Mutations of a nanobody against 1,4-alpha-D-glucan glucanohydrolase

The target is 1,4-alpha-D-glucan glucanohydrolase from Actinomycetes, and the sequence shown may be one domain of it.

Target sequence: MASVIANMVGFHNSVGGTSVTDWWDNGNDAIAFGRGDKGYLILNDEGSALSGRSFHTSLPAGVYCDVFHGDYSPGGCTGPTYTVDSSGWFRADVAPQDGLALHAGAKVS

Starting nanobody sequence: QVQLQESGGGLVQAGGSLRLSCAASGSISSDDAYGWYRQAPGKQREFVAISFKKHRMYAGSVKGRFTISRDNAKNTVYLQMNSLEPEDTAVYYCNVFTETEYYWGQGTQVTVSA

Modelled complex:
């Protein structure tokens, strides 16, 4: 089993309100992870994009502002948005040397 | 609640170097990501660098010239900027991605003259 699962056991034992969940990596220079139902961060340090990739999160279903590329304010997002479905999934493109961040405080719906 | 204070900005000639600091107050977890963004006049804020545990990522336009680092004892993140170009002129913001919020500092101005 991948090292991600071993790391998750340690996370479960140490979490008082901070946890890394929903870990993904491509075995190279791209990683993604969540903070329980509070956030999700993707870092793509590859020379090519992550294209149309689905990411599993623990985020509640809804529409989130991408706070890596824009801001949240009452009434909407200045940057891209992403929809997390009822099963916690969303799909995204992530450019080379770029990222994506969703956060519970930047949920528009 | 985390408060962030940037410092170290200023005016520098092209080819020069600056080191930015971001002092954090409040409780920061080892699971938090630290980063730097910048915003030039009339442009959207853009990603510069981010550090999470052993992982470090840089925007393509700064890779090889900028280095993010941190001093856990001082709860401070740094951005070493070398080989500066006029296009690096911007207000630089540090940020922290925590479990509850995405915190930002007030910004520090960097101006690179030709």
């Amino acid at each position: 089993m991948a090292s991600v699962i071993a790391n998750m056991v340690g996370f479960h034992n140490s979490v008082g309100g901070t946890s890394v969940t929903d870990w993904w990596d491509n075995g190279n220079d791209a990683i993604a992870f969540g903070r329980g139902d509070k956030g999700y961060l993707i870092l793509n340090d590859e020379g090519s994009a992550l294209s149309g990739r689905s990411f599993h999160t623990s985020l509640p279903a809804g529409v989130y502002c991408d706070v890596f590329h824009g801001d949240y304010s009452p009434g909407g997002c200045t940057g891209p948005t992403y929809t997390v479905d009822s099963s916690g999934w969303f799909r995204a493109d992530v450019a080379p040397q770029d990222g994506l961040a969703l956060h519970a405080g930047a949920k528009v719906s | 609640q985390v408060q962030l204070q940037e410092s170290g900005g200023g005016l520098v000639q092209a080819g020069g170097s600056l080191r930015l600091s971001c002092a954090a107050s409040g409780s920061i977890s080892s699971d938090d990501a630290y980063g730097w963004y910048r915003q030039a006049p009339g442009k959207q804020r853009e990603f510069v660098a981010i550090s999470f545990k052993k992982h470090r990522m840089y925007a393509g336009s700064v890779k090889g010239r900028f280095t993010i680092s941190r001093d856990n004892a001082k709860n401070t993140v740094y951005l070493q900027m070398n080989s500066l170009e006029p296009e690096d002129t911007a207000v630089y913001y540090c940020n922290v991605f925590t479990e509850t919020e995405y915190y930002w500092g007030q910004g520090t101005q960097v101006t690179v003259s030709a």

Every structure and every binding outcome below is a computed prediction, made by modelling each interface and scoring the model; nothing was measured. Residues are numbered sequentially along each chain as shown, not by an antibody scheme.

The first mutant carries A59L/F97L/Y102E, and together these mutations are predicted to be strongly damaging relative to the incumbent, which at this point is the starting nanobody. In the incumbent, A59 in CDR2 only grazes target Q97, F97 in CDR3 lies against target G39, Y40 and L41, and Y102, also in CDR3, rests on target V67. The mutant's pose is too uncertain for its new contacts to be read. Replacing the aromatic ring of F97 with a smaller leucine may contribute, but three mutations arrived together and none can be blamed alone. The incumbent stays.

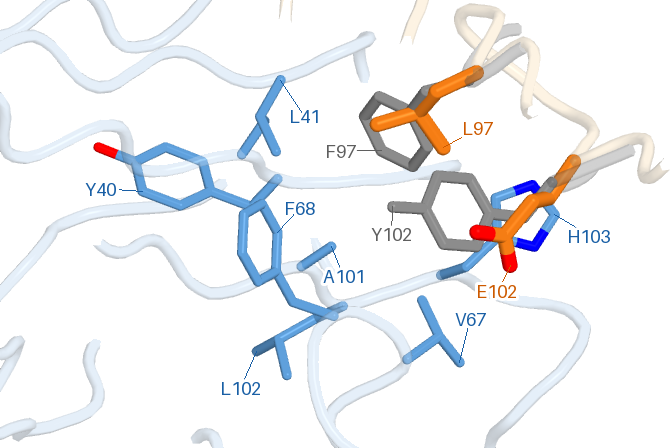
F97L and Y102E, two of the three mutations in this mutant, laid onto the earlier pose near target Y40, L41, V67 and H103, with old side chains gray, new ones orange and target residues blue. Each close-up shows one of several predicted models, with close polar atoms joined by dashes; the description keeps to bonds found in a majority of the models.

A59S, tried alone in CDR2, leaves predicted binding essentially unchanged. Both the old alanine and the new serine make only slight contact with target Q97. One small side chain has replaced another at the edge of the interface, which probably explains why so little happens. The mutation is not carried forward.

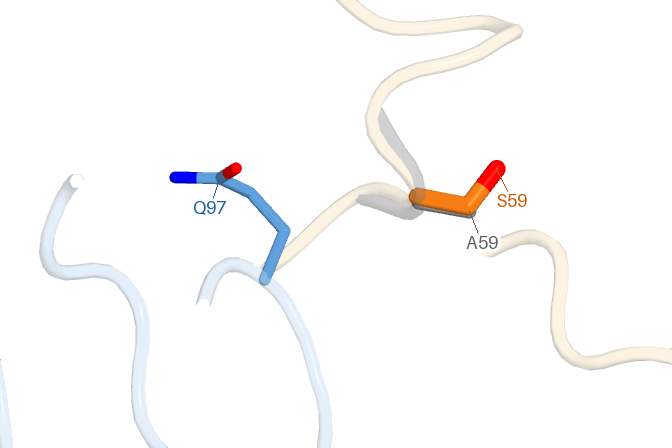
A59S beside target Q97.

D31I/T100D/E101G changes one CDR1 residue and two neighbours in CDR3, and the mutant is predicted to bind far more weakly than the incumbent. D31 had contacted target V20 and formed a backbone hydrogen bond to target R35; I31 has no steady target contact. T100 and E101 had each formed a backbone hydrogen bond to target H103, but D100 keeps none and G101 only brushes that residue. The whole pose also moves: the binder's F52 gains target F11 and L43 while losing W23, and Y37 loses its hydrogen bond to the backbone of target F68. The loss of these anchoring contacts plausibly accounts for the drop, though the share of each mutation is unknown. The incumbent is kept.

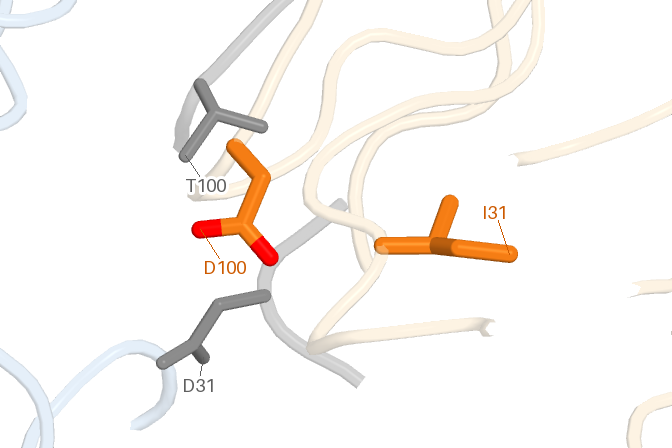
D31I and T100D, with the old binder laid onto the new pose and no target residue close enough to be drawn.

F97V, a single mutation in CDR3, is predicted to be strongly damaging. F97 sits against target G39, Y40 and L41 in the incumbent, whereas the valine mutant has no pose reliable enough to show what replaces those contacts. Valine is smaller and has no aromatic ring, so it probably fills this part of the interface poorly. Because nothing else changed, the predicted loss belongs to this position. F97 remains in the incumbent.

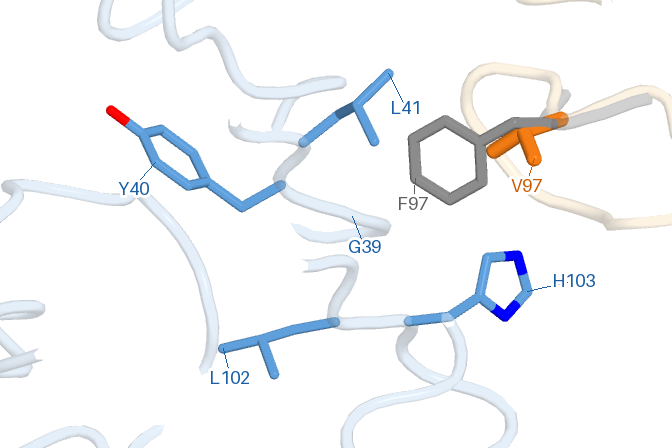
F97V laid onto the earlier pose near target G39, Y40, L41, L102 and H103.

H55Y, in CDR2, is predicted to bind more tightly than the incumbent. H55 touched only target I31. Y55 lies against both I31 and L43, and its side chain also forms hydrogen bonds to the backbone of target D29, L43 and D45. Elsewhere, the binder's R45 gains a hydrogen bond to the backbone of target G70, while Y37 loses the one it made to F68. Tyrosine pairs a large aromatic ring with a polar hydroxyl, a combination that likely suits this mix of greasy side chains and exposed backbone. The mutant becomes the new incumbent, so Y55 is carried forward.

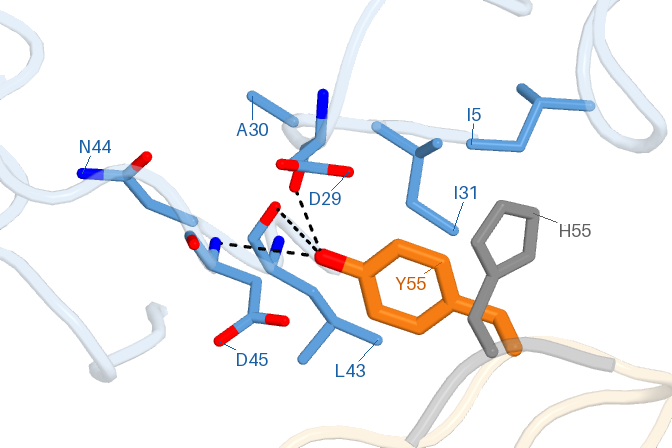
H55Y near target D29, I31, L43 and D45.

T100D, now tested alone in CDR3 on the Y55 background, is a predicted gain. The listed contact does not change: both T100 and D100 form a backbone hydrogen bond to target H103. The mutation swaps a neutral side chain for a negatively charged one, but the contacts themselves do not show why that should help. D100 joins Y55 in the new incumbent.

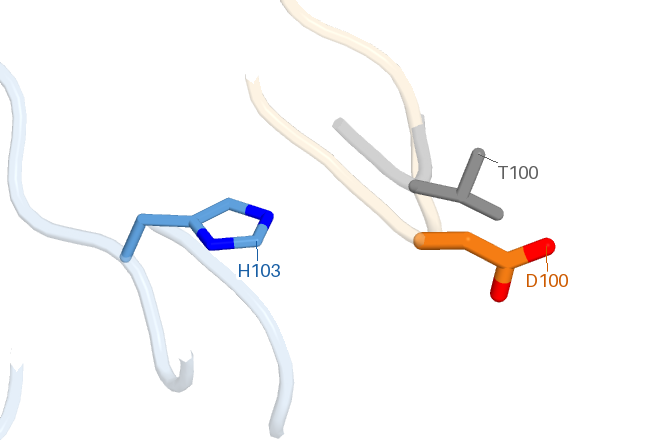
T100D beside target H103.

K53F/E99D/E101R combines one CDR2 mutation with two in CDR3, and predicted binding is greatly reduced. In the incumbent, K53 lies against target F11, E99 against target R35, and E101 has slight contact with target H103. The mutant's placement is too uncertain to say what the new side chains do. E101R reverses a charge in CDR3, which may be disruptive, but the other two mutations could matter as much or more. None of the three is kept.

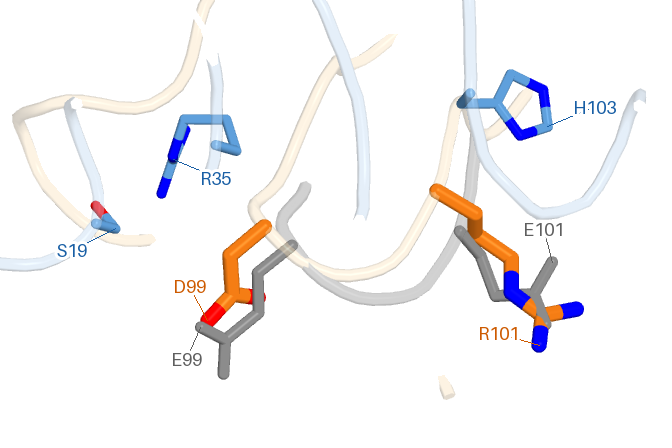
E99D and E101R near target S19, R35 and H103.

Y55L/F97W/E99Q, with one mutation in CDR2 and two in CDR3, is predicted to bind more weakly than the incumbent. Y55 had touched target V4, I5, M8, D29, I31 and L43, with side-chain hydrogen bonds to the backbone of D29, L43 and D45. L55 keeps none of these and lies against target F11 instead. W97 holds the same neighbours as F97, namely R35, G39, Y40 and L41, while Q99 trades contact with R35 for a hydrogen bond to target S19. The salt bridge between the binder's D32 and target R35 also disappears. Leucine has no polar group to replace tyrosine's hydrogen bonds, a likely part of the loss, though the mutations cannot be separated. The incumbent stands.

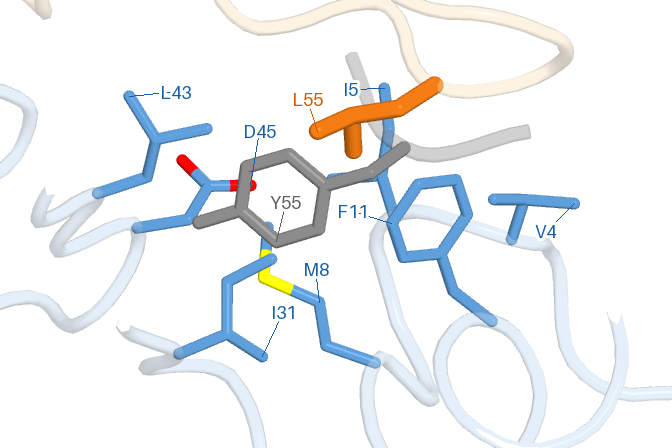
Y55L near target V4, I5, M8, F11, I31, L43 and D45.

Y58L/E99T/E101G, one mutation in CDR2 and two in CDR3, is predicted to be advantageous. Position 58 makes only slight contact with target Q97 before and after. T99 touches target K38 as well as R35, where E99 touched only R35, and G101 forms a backbone hydrogen bond to target H103 that E101 lacked. Around them, the binder's Y37 regains its hydrogen bond to the backbone of target F68, and F97 picks up target A101 and L102 while giving up L41. The broader CDR3 contacts fit the predicted gain, but the credit cannot be divided among the three mutations. All three are carried forward, so the incumbent now holds Y55, L58, T99, D100 and G101.

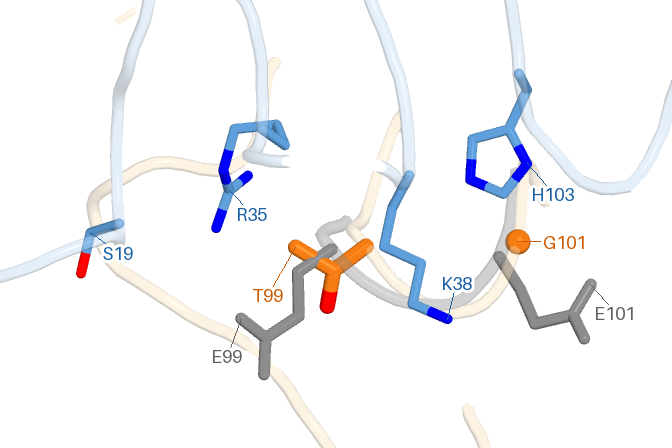
E99T and E101G near target S19, R35, K38 and H103.

D32G/F52L/G101R alters CDR1, CDR2 and CDR3 at once and is predicted to be strongly damaging. D32 had a salt bridge with target R35, and G32 has no steady target contact. L52 keeps target F33 but swaps W23 for F11, and R101 loses the backbone hydrogen bond to H103. The binder's D31 takes over a salt bridge with R35, yet gives up its contacts with target S19 and V20. Glycine cannot supply the charge that aspartate offered to R35, which may be one cause among several. The incumbent does not change.

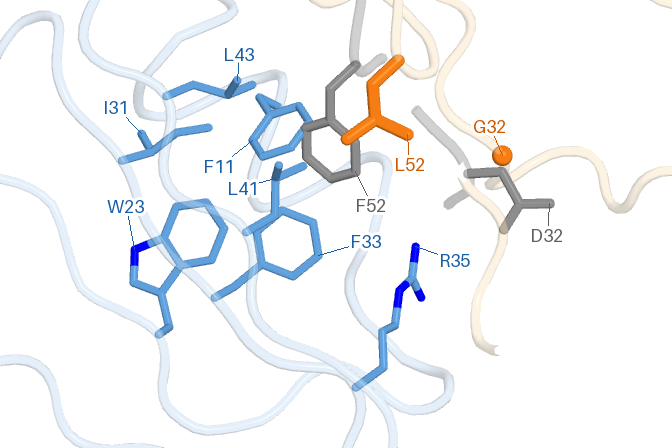
D32G and F52L near target F11, W23, F33 and R35.

Y102H, a single mutation in CDR3, leaves predicted binding about the same. Y102 rests on target V67; H102 does too, and its side chain adds a hydrogen bond to the V67 backbone. The binder's F97 shifts its contacts, gaining V67 and F68 and losing G39 and L102, and D31 loses its hydrogen bond to S19. Histidine is also a flat ring with polar character, which may be why the exchange is neutral. Y102 stays in the incumbent.

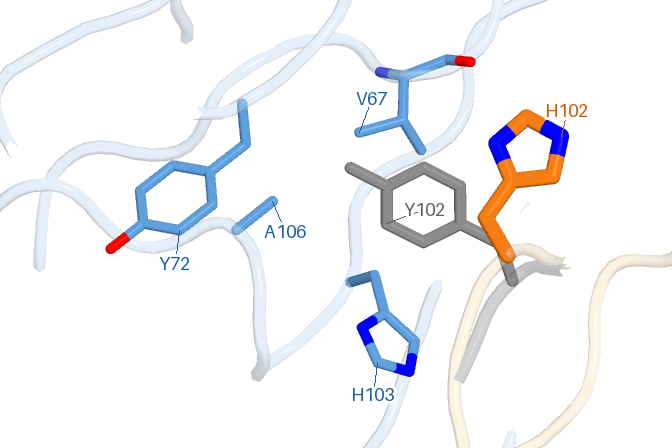
Y102H near target V67, Y72, H103 and A106.

Y55D, tested alone in CDR2, is predicted to diminish binding greatly. Y55 touches target I5, D29, I31 and L43 and forms side-chain hydrogen bonds to the backbone of D29, L43 and D45. D55 has none of these and contacts only target V4 and M8. The binder's Y37 also loses its hydrogen bond to the F68 backbone, and F52 loses W23. Aspartate is small, charged and without a ring, so it is probably a poor substitute among these largely greasy neighbours. Y55 is retained.

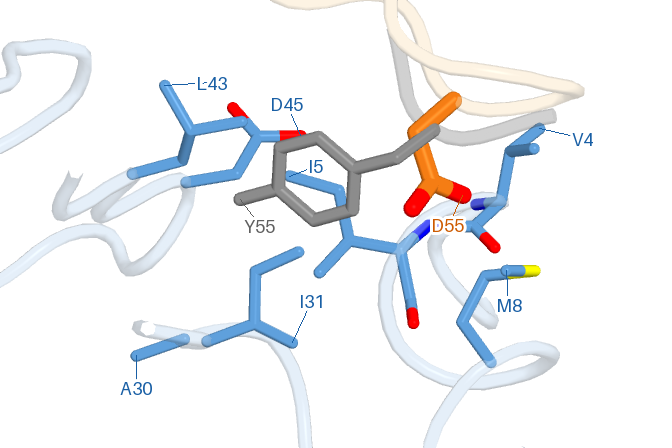
Y55D near target V4, I5, M8, I31, L43 and D45.

S29G/I50F/T99N, spread over CDR1, CDR2 and CDR3, is predicted to bind far more weakly than the incumbent. S29 had grazed target R35, and G29 has no steady contact. F50 gains target F33 and L41 while keeping L43, whereas N99 has only slight contact with S19, R35 and K38. The pose shifts, and the binder's D31 loses its contacts with S19 and V20. Phenylalanine is bulkier than isoleucine and may have helped push the binder out of place, but the mutant does not isolate that effect. No mutation is kept.

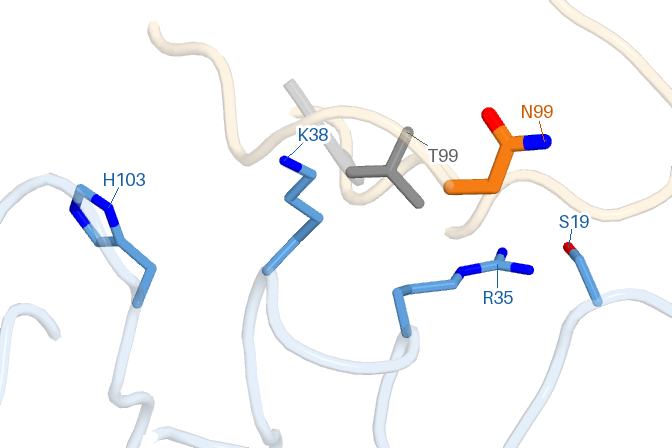
T99N near target S19, R35, K38 and H103.

S29Y/Y55R/T99S also touches all three CDRs, and it is predicted to be strongly damaging. Y29 has no steady target contact, and S99 makes only slight contact where T99 had lain against target R35 and K38. R55 keeps target I31 but loses I5, D29 and L43, along with all of tyrosine's hydrogen bonds to the target backbone. The pose shifts again, and the binder's F97 loses A101 and L102. Arginine lacks tyrosine's aromatic ring, a plausible contributor, although the three mutations remain entangled. The incumbent is unchanged.

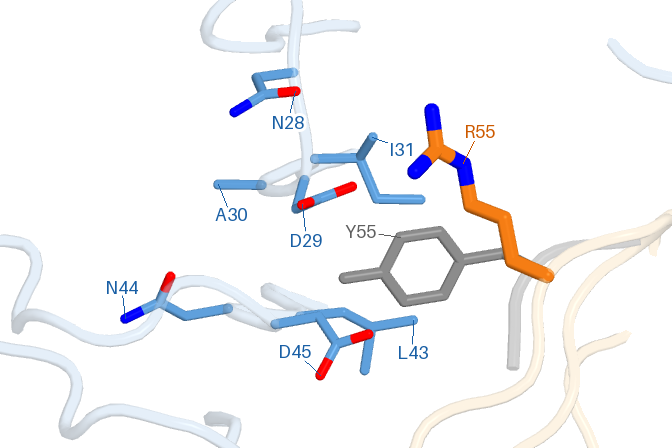
Y55R near target D29, I31, L43 and D45.

Y102F, alone in CDR3, is predicted to be tolerated, with binding about the same. F102 rests on target V67 just as Y102 does, while the binder's F97 gains L41 and loses L102. The two side chains differ only by a hydroxyl, so that group is probably not essential here. The mutation is not carried forward.

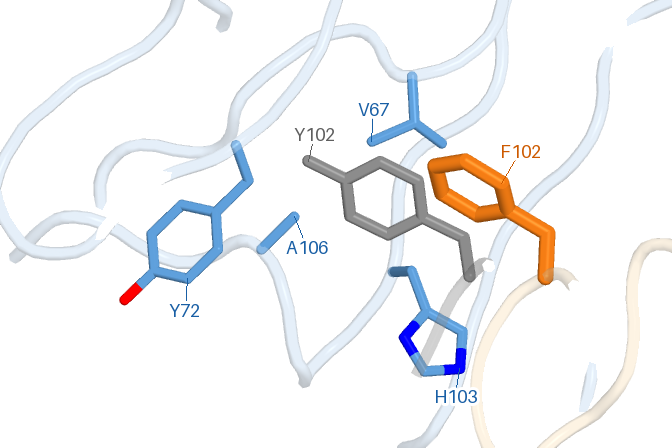
Y102F near target V67, Y72, H103 and A106.

Y102W puts a larger aromatic side chain at the same CDR3 position, and predicted binding is again essentially unchanged. W102 touches target F68 and A101 as well as V67. Against that, the binder's F97 loses A101 and L102 while gaining L41, and D31 loses its hydrogen bond to S19. The new contacts may simply be offset by those lost nearby. Y102 remains.

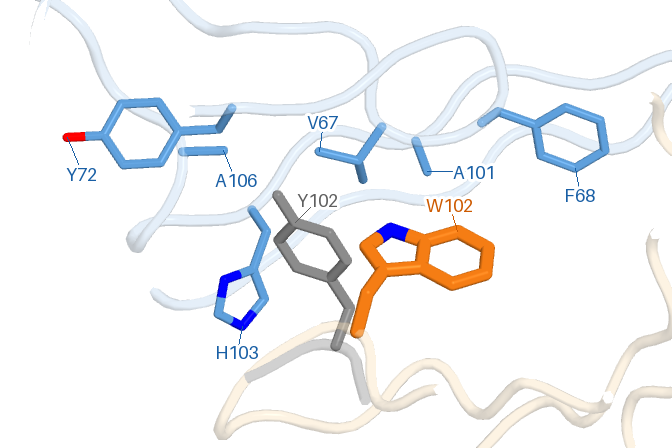
Y102W near target V67, F68, A101 and H103.

L58V, in CDR2, makes no clear difference to predicted binding. Both leucine and valine contact target Q97 only slightly. The salt bridge between the binder's K63 and target D45 is absent from this model, yet the prediction does not fall. The two side chains are similar in character and lie at the margin of the interface, which fits a neutral result. L58 stays.

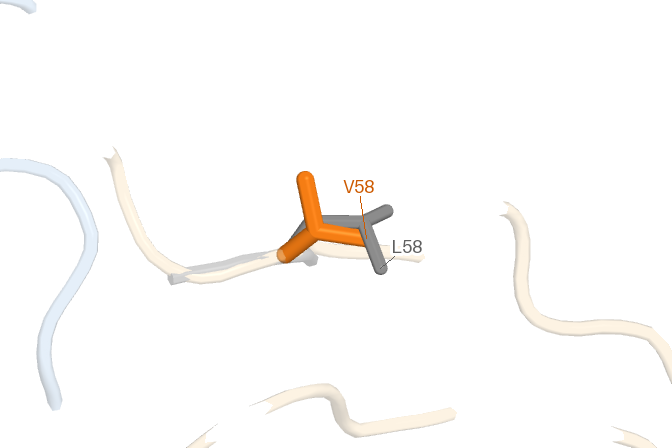
L58V, with no target residue close enough to be drawn.

Y102R, in CDR3, also leaves predicted binding about the same. R102 still touches target V67, and its side chain adds a hydrogen bond to the V67 backbone. The binder's F97 loses G39 and L102, T98 loses its backbone hydrogen bond to H103, and Y55 gains V4. Arginine's long side chain can offer both greasy and polar contact, which may let it stand in for tyrosine. The incumbent keeps Y102.

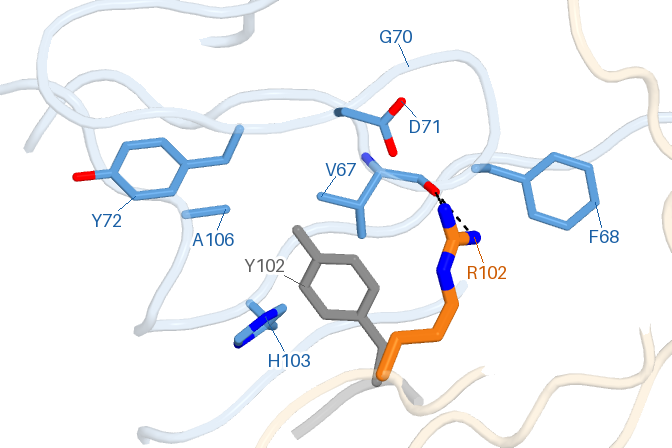
Y102R near target V67, F68, G70, D71 and Y72.

D31I/F52T/Y55F, with one mutation in CDR1 and two in CDR2, is predicted to bind more weakly than the incumbent. I31 loses every steady contact D31 made, including the hydrogen bond to target S19, the contact with V20 and the backbone hydrogen bond to R35. T52 keeps F33 but loses W23. F55 still lies against D29, I31 and L43, and touches D45, but its side chain forms none of tyrosine's hydrogen bonds. Phenylalanine lacks the hydroxyl, which could explain part of the loss, though the other two mutations may also contribute. The incumbent remains in place.

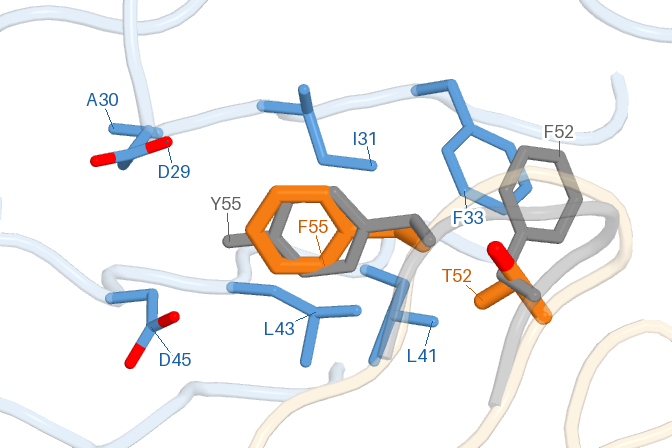
F52T and Y55F near target D29, I31, F33, L43 and D45.

The best design overall is therefore the nanobody carrying H55Y/Y58L/E99T/T100D/E101G, which is predicted to bind far more tightly than the starting one.

Final nanobody sequence: QVQLQESGGGLVQAGGSLRLSCAASGSISSDDAYGWYRQAPGKQREFVAISFKKYRMLAGSVKGRFTISRDNAKNTVYLQMNSLEPEDTAVYYCNVFTTDGYYWGQGTQVTVSA

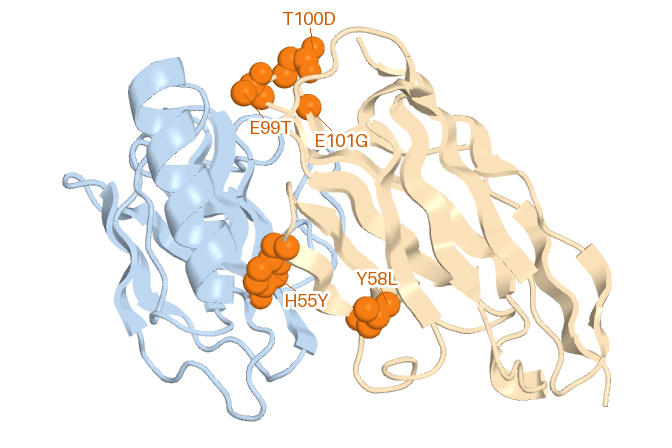
The whole final complex, with the target pale blue, the binder pale orange and the side chains that differ from the start shown as orange spheres.

What the predictions favor at this site begins with two aromatic side chains on the binder. Position 55 favors tyrosine, which reaches target I5, D29, I31 and L43 while forming hydrogen bonds to the target backbone. It improves on histidine, and aspartate alone is strongly damaging. Leucine, arginine and phenylalanine all appear in losing mutants, but only alongside other mutations. Position 97 favors phenylalanine, set against target G39, A101, L102 and H103 in the final model. Valine alone is strongly damaging; leucine and tryptophan were seen only in losing combinations, so their own effects are unknown.

In the rest of CDR3, aspartate at 100 is a predicted gain by itself, for reasons the contacts do not reveal. Threonine at 99 and glycine at 101 arrived together with leucine at 58, so they are best kept as a set. Arginine at 101 occurs in two strongly damaging combinations, which makes it a risk without proving it harmful.

In CDR1, the predictions lean toward keeping the acidic pair D31 and D32 near target R35. In CDR2, they lean toward keeping I50 on target L43 and F52 against target W23 and F33. Every change at these four positions came in a losing group, so this advice is cautious. The framework residues Y37, R45 and F47, along with M57 in CDR2, also contact the target but were never mutated, so their importance is untested.

Some positions are forgiving. Position 102 accepts tyrosine, phenylalanine, tryptophan, histidine or arginine, all able to contact target V67; glutamate was seen only in a strongly damaging trio. Position 59 accepts alanine or serine, and position 58 accepts leucine or valine. Changes there are unlikely to bring much by themselves. The main things to avoid are shrinking the side chain at 97, giving up the tyrosine at 55, and changing several contact residues at once, which hides the cause of any loss.